Side-chain swaps in a minibinder against the DUF4375 domain-containing protein of Aliicoccus persicus

Target: MDKLLVKANATADDKWNRLVDALYSEESFDNVALNHLLTSLDFYNEVASGGFEGVLEAYEEQIDEDGINATKEAIAESLNYIDADRAAGIVSSTFPTLKNAMEKYDRALENRELTQVQEEGFVITFNNVMKKYRNLGEGYLHDKIVNFISENDQELFSIE

Starting binder: DKIDEILKERKIYKTKYKEFKEELKKEYQKYMEKIKDDDDISEEEIQRYIDEFHEKLRNIYESYKGDMSDSVETLYENVRDAFANEAKVIASN

Computed backbone of the complex, before any changes:
Amino acid sequence: MDKLLVKANATADDKWNRLVDALYSEESFDNVALNHLLTSLDFYNEVASGGFEGVLEAYEEQIDEDGINATKEAIAESLNYIDADRAAGIVSSTFPTLKNAMEKYDRALENRELTQVQEEGFVITFNNVMKKYRNLGEGYLHDKIVNFISENDQELFSIE
Amino acid sequence: DKIDEILKERKIYKTKYKEFKEELKKEYQKYMEKIKDDDDISEEEIQRYIDEFHEKLRNIYESYKGDMSDSVETLYENVRDAFANEAKVIASN
């Protein structure tokens, strides 16, 4: 089972930063817990940087390959794995609607037929989902990630 | 008219945001591989790579931030901090 190498005196911040390093280095692991944690951290970062539109864009290749339903199930499974059930619920219940809204908006733009109703519908749809996410509370997913790291330390990390 | 403006803005946002993320990732991997692949690398060389990466990353961020929302700052800060911390961990070995 692959684990992330850390120093014996690694702090919680060191472990968080090592996980971000793993994401950006695109490391692969044979470790179920680690892979779910990395997917959840990636989702956390993408929502923070680009909102739900940014998330759909970040997963565009997977959505094209596997479809929106398989993609949302994979993300939600990982969020559930780290006990972020409320975030998983938002992903499970909303991603098909978000993808459909984006496709309709983009199609109307490409066909030069975008109406004010369509534009407002797109904005409202994405804002409503972001509001649901923010209503989970400041730091909801961050705290779930931190807690999972703490509770699963020996499964995730090994000492150099 | 208005549609052309919306198309332009959306194309710029999608293209620039994807380019920004790919450039950050590419530079991260490039510099981190230089550190990790050199068994004889000195602490001084590692600090030089940190400084070079941060300068490159800042230039990338500044070139994109005017075209995009404040949220790109969060991604920039996360990548900057993760690189420095991991490189310093390597240096302490």

All structures and binding outcomes described here were computed, not measured.

1. In helix 1 of the binder, p.Tyr28Phe was predicted to strongly disfavor binding, so the starting design remained the reference. Tyr28 had rested against target Asp21 and Tyr24 and hydrogen-bonded to Asp21, whereas the variant could not be placed reliably on the target. Phenylalanine keeps the ring and lacks only the hydroxyl, which suggests that the hydrogen bond was an important anchor.

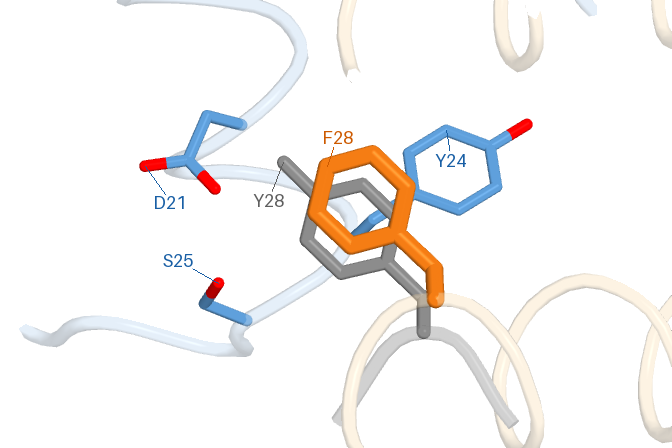
The p.Tyr28Phe swap beside target Asp21, Tyr24 and Ser25, with the old side chain in gray, the new one in orange and target residues in blue. Here and below, any dashes link polar atoms that lie close in one sampled model; the text goes by what most predictions agree on, which may be fewer bonds.

2. The p.Lys14Arg variant was expected to bind about as strongly as the reference and was not kept. Lys14, in helix 1, had formed a salt bridge with target Asp106 and leaned on Glu57. Arginine preserved these contacts and added bridges to target Glu53 and Glu57, but binder Ser71 lost its hydrogen bond to the backbone of target Ser49. This acidic patch seemed to accept either positive side chain.

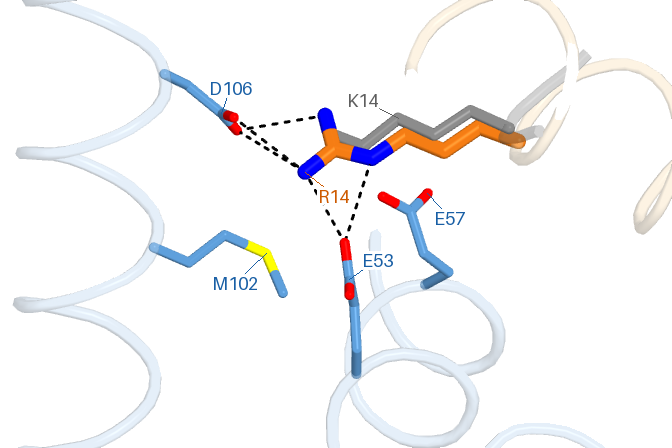
The p.Lys14Arg swap with target Glu53, Glu57, Met102 and Asp106.

3. Introduced into helix 1, p.Tyr17Met gave a greatly improved predicted affinity, and the variant became the reference. Tyr17 had hydrogen-bonded to target Ser49, while methionine made no lasting contact. In binder helix 3, Glu86 now packed against target Arg18 and Val89 against target Asp14, although binder Lys14 no longer leaned on target Glu57. Replacing a rigid ring with a flexible chain may have let the binder settle better as a whole.

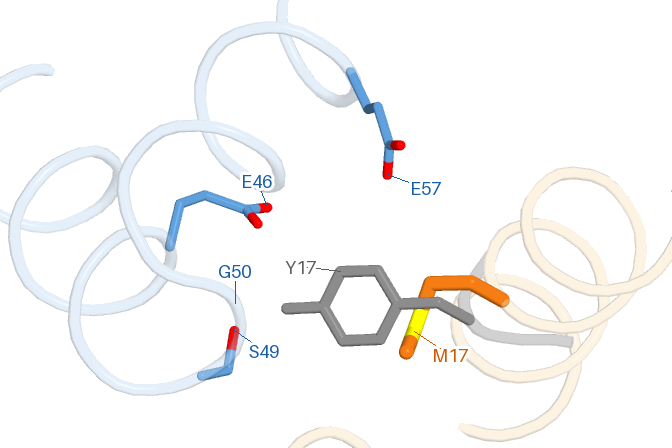
The p.Tyr17Met swap with target Glu46, Ser49, Gly50 and Glu57.

4. With p.Asp4Asn + p.Leu7Phe + p.Arg10Thr engineered in, the binder was modelled as a far looser partner, and the reference stood. At this end of helix 1, Asp4 had paired with target Arg112, and Leu7 had touched target Leu109. Binder Arg10 had bridged to target Glu53 and Asp106 while lying against Tyr105 and Leu109. The variant had no dependable binding position. Lost charge pairing or crowding by the new ring could explain that, but no single swap could be blamed.

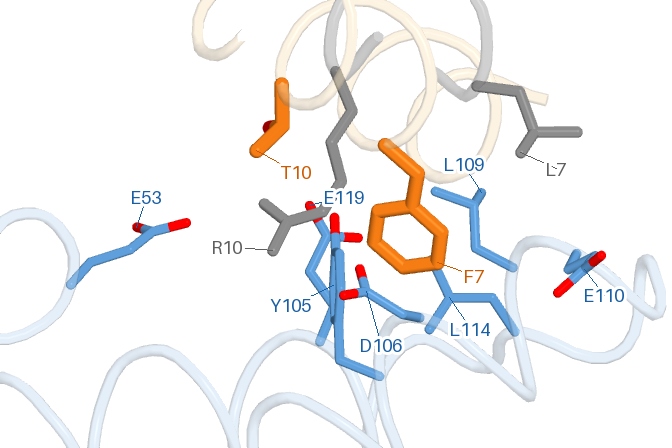
The p.Leu7Phe + p.Arg10Thr swaps laid onto the earlier design's pose, near target Glu53, Tyr105, Asp106, Leu109 and Glu110.

5. At the edge of the binding region, p.Tyr13His was predicted to favor binding and was carried forward. Tyr13, in helix 1, had only grazed target Glu57, whereas histidine hydrogen-bonded to it. Binder Lys18 also gained a salt bridge with target Glu61. The smaller ring probably put a donor at a more suitable distance from the carboxylate.

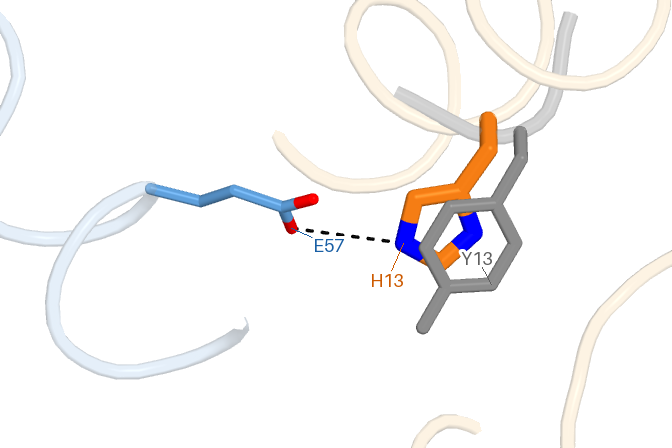
The p.Tyr13His swap beside target Glu57.

6. The p.Met32Phe variant was expected to bind far less strongly and was dropped. Met32, in helix 1, had made only glancing contact with target Asp21, yet no convincing complex emerged with phenylalanine. So faint a contact does not explain the loss, though a stiff ring might have crowded the neighboring binder residues Tyr28 and Lys36.

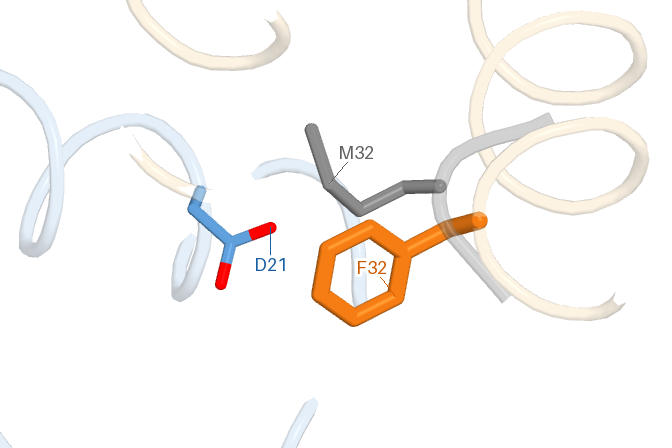
The p.Met32Phe swap beside target Asp21.

7. Introduced together into helix 3, p.Asn78Gln + p.Glu86Gln + p.Val89Asp severely compromised the computed affinity, leaving the reference unchanged. Asn78 had just brushed target Tyr24, while Gln78 hydrogen-bonded to target Asn45. Gln86 stayed against target Asp21 without the former charge repulsion but no longer packed against Arg18. Asp89 rested on target Lys7, giving up valine's backbone hydrogen bond to that residue and its contact with target Asp14. Elsewhere, binder Ala82 gained contact with target Val20, and binder Lys18 parted from target Glu61. This trial alone could not separate the effects of the swaps.

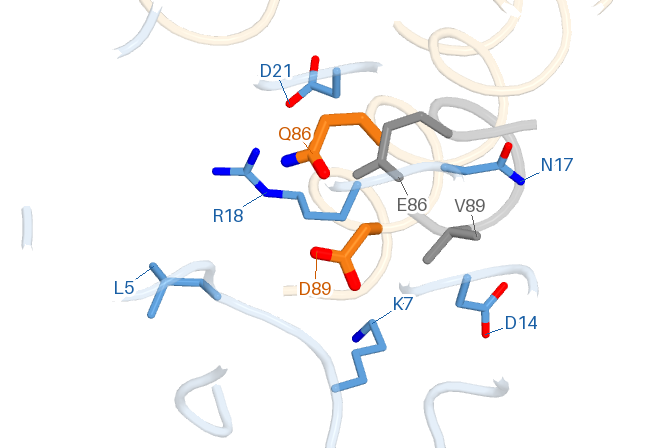
The p.Glu86Gln + p.Val89Asp swaps near target Lys7, Asp14, Asn17, Arg18 and Asp21.

8. Carrying p.Asn78Gln alone, the binder was predicted to be a far looser partner, and the swap was discarded. Where asparagine had skimmed target Tyr24, glutamine reached Val20 and hydrogen-bonded to Asn45. Binder Ala82 moved from target Tyr24 to Val20, and binder Gln29 and Glu86 lost their packing against target Ser25 and Arg18, respectively. The extra methylene was enough to do the damage, perhaps because its new contacts drew helix 3 into a poorer position.

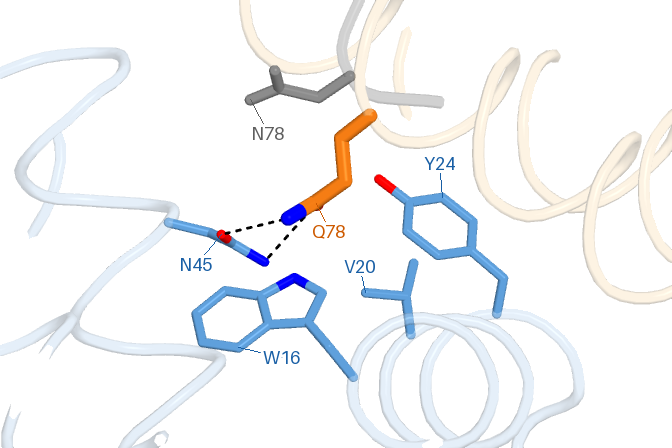
The p.Asn78Gln swap with target Trp16, Val20, Tyr24 and Asn45.

9. Near the end of helix 1, p.Lys36Leu strongly disfavored modelled binding and was not retained. Lys36 had formed a salt bridge with target Asp21 despite lying near the positive Arg18. Leucine removed that repulsion but held no steady contact, and binder Lys18, Gln29 and Thr74 lost contacts with target Glu61, Ser25 and Ser49, respectively. The bridge was apparently worth more than the repulsion cost.

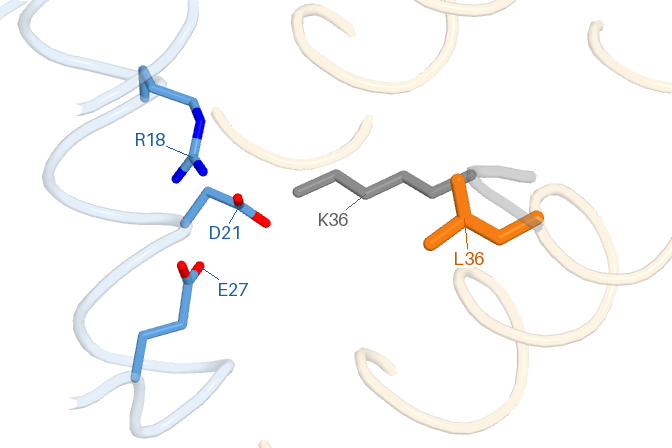
The p.Lys36Leu swap with target Arg18, Asp21 and Glu27.

10. The p.Lys36Asn variant was predicted to bind much less strongly, so lysine stayed. Asparagine lost the bridge to target Asp21 and found no stable partner, while binder Ala82 shifted from target Tyr24 to Val20. Since both a hydrophobic and a neutral polar replacement fared badly, the position probably needed lysine's charge and reach.

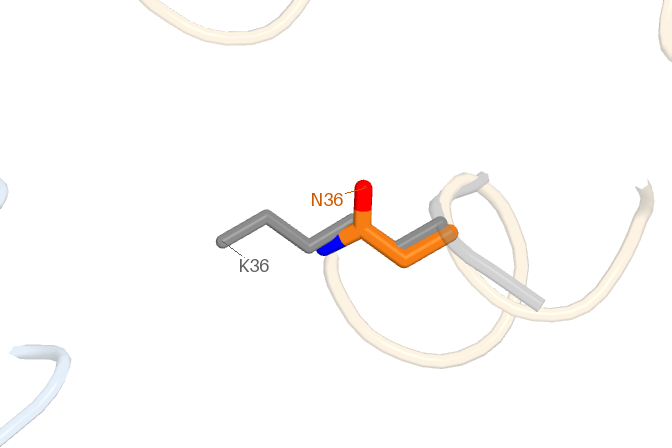
The p.Lys36Asn swap, with the old binder laid onto the new pose and no target residue near enough to draw.

11. Placed in helix 3, p.Asn85Lys left the computed affinity essentially conserved, and the reference was kept. Both side chains lay against target Asn17. The added charge found no salt bridge, consistent with a tolerant position.

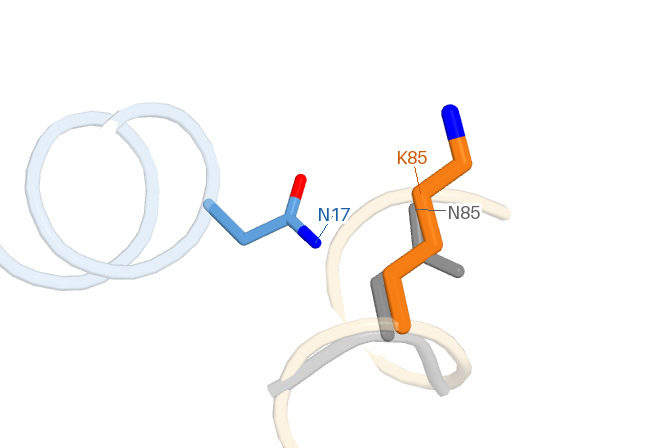
The p.Asn85Lys swap beside target Asn17.

12. With p.Ile3Leu + p.Leu75Phe + p.Val89Asp built in, the binder was modelled as a tighter partner and became the reference. In helix 1, Leu3 kept isoleucine's contact with target Arg112 and added Leu109. In helix 3, Leu75 had lacked a persistent contact in the previous reference, whereas Phe75 packed against target Tyr24. Asp89 retained valine's backbone hydrogen bond to target Lys7 and its packing against Asp14, now a like-charged neighbor, and added a hydrogen bond to Asn17. Binder Asp1 and Lys25 lost their bridges to target Arg112 and Glu26. Better hydrophobic packing plausibly outweighed those costs, but none of these swaps was tested alone.

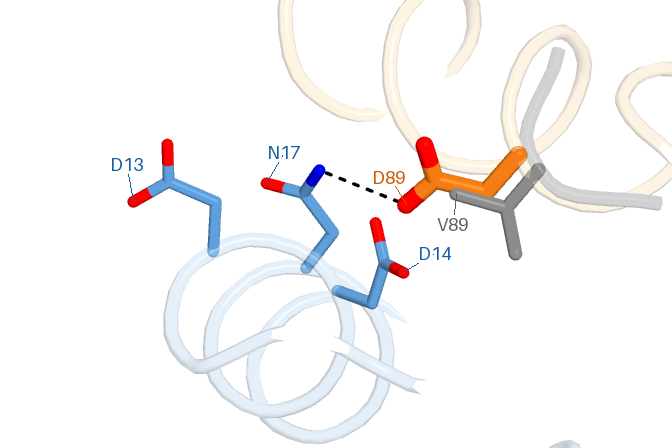
The p.Val89Asp swap with target Asp13, Asp14 and Asn17.

13. Within helix 3, p.Thr74Val had a roughly neutral influence on predicted binding and was not adopted. Threonine and valine are similar in shape, and both sat against target Ser49, so the hydroxyl seemed to contribute little.

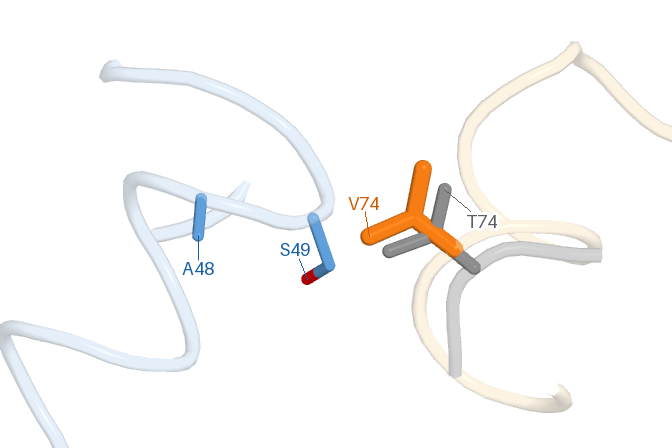
The p.Thr74Val swap with target Ala48 and Ser49.

14. The p.Asn78Gln variant, now made from the newer reference, was expected to bind far less strongly and was set aside. Glutamine again exchanged a faint touch on target Tyr24 for contacts with Val20 and Asn45. Binder Phe75 and Ala82 both left target Tyr24, with Phe75 moving to target Glu46, and binder Lys14 switched from target Asp106 to Glu60. As before, a new hydrogen bond seemed to come at the expense of the surrounding fit.

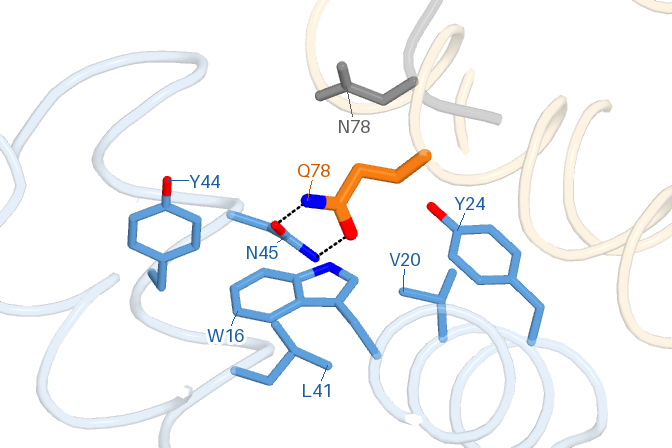
The p.Asn78Gln swap among target Trp16, Val20, Tyr24, Leu41, Tyr44 and Asn45.

15. Introduced into helix 1, p.Arg10Lys compromised the predicted affinity, and arginine was retained. Lysine still lay against target Tyr105 but lost the bridges to Glu53 and Asp106, while binder Lys14 traded target Asp106 for Glu60. Positive charge alone appeared insufficient, probably because arginine's broad guanidinium group can span carboxylates that lysine's amine cannot.

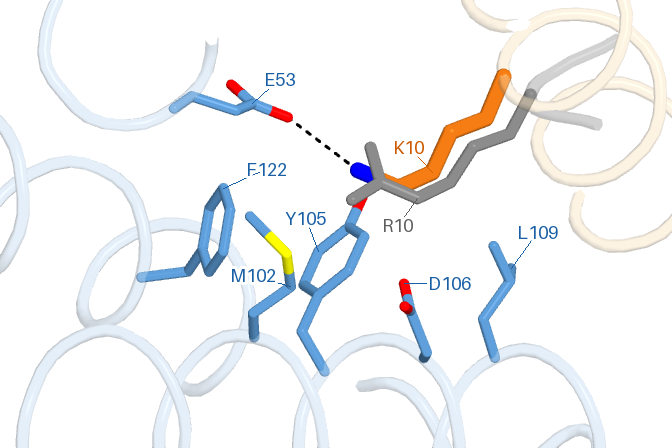
The p.Arg10Lys swap with target Glu53, Met102, Tyr105, Asp106, Leu109 and Phe122.

The best design was the reference from trial 12, carrying p.Ile3Leu + p.Tyr13His + p.Tyr17Met + p.Leu75Phe + p.Val89Asp. It was predicted to bind far better than the starting binder, with a confidently modelled interface.

Final binder: DKLDEILKERKIHKTKMKEFKEELKKEYQKYMEKIKDDDDISEEEIQRYIDEFHEKLRNIYESYKGDMSDSVETFYENVRDAFANEAKDIASN

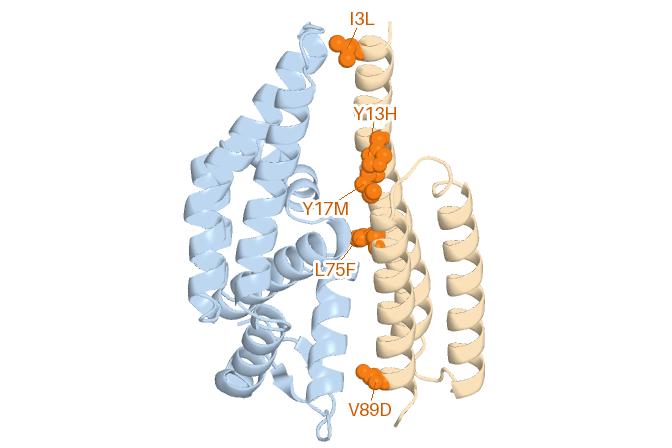
The whole final complex, with the target in pale blue, the binder in pale orange and the side chains that differ from the start as orange spheres.

Against this target, the predictions favor a binder anchored at both ends of helix 1. At one end, they favor arginine at position 10 for target Glu53 and Asp106, with lysine or arginine at 14. Aliphatic residues at 3, 6 and 7 covered target Leu109, and Asp4 paired with target Arg112, though their separate contributions were not tested. At the other end, they favor the hydroxyl of Tyr28 and the charge of Lys36, both directed at target Asp21. In between, methionine at 17 and histidine at 13 are preferred to tyrosine, although neither held a steady contact in the final model.

On helix 3, the predictions favor keeping Phe75, Val79 and Ala82 against target Tyr24, with Phe75 and Asp89 supported only as part of a combination. Binder positions 74 and 85 tolerated the swaps tried. The predictions argue against phenylalanine at 28 or 32, lysine at 10, leucine or asparagine at 36, and glutamine at 78, where an added hydrogen bond repeatedly came with lost packing elsewhere.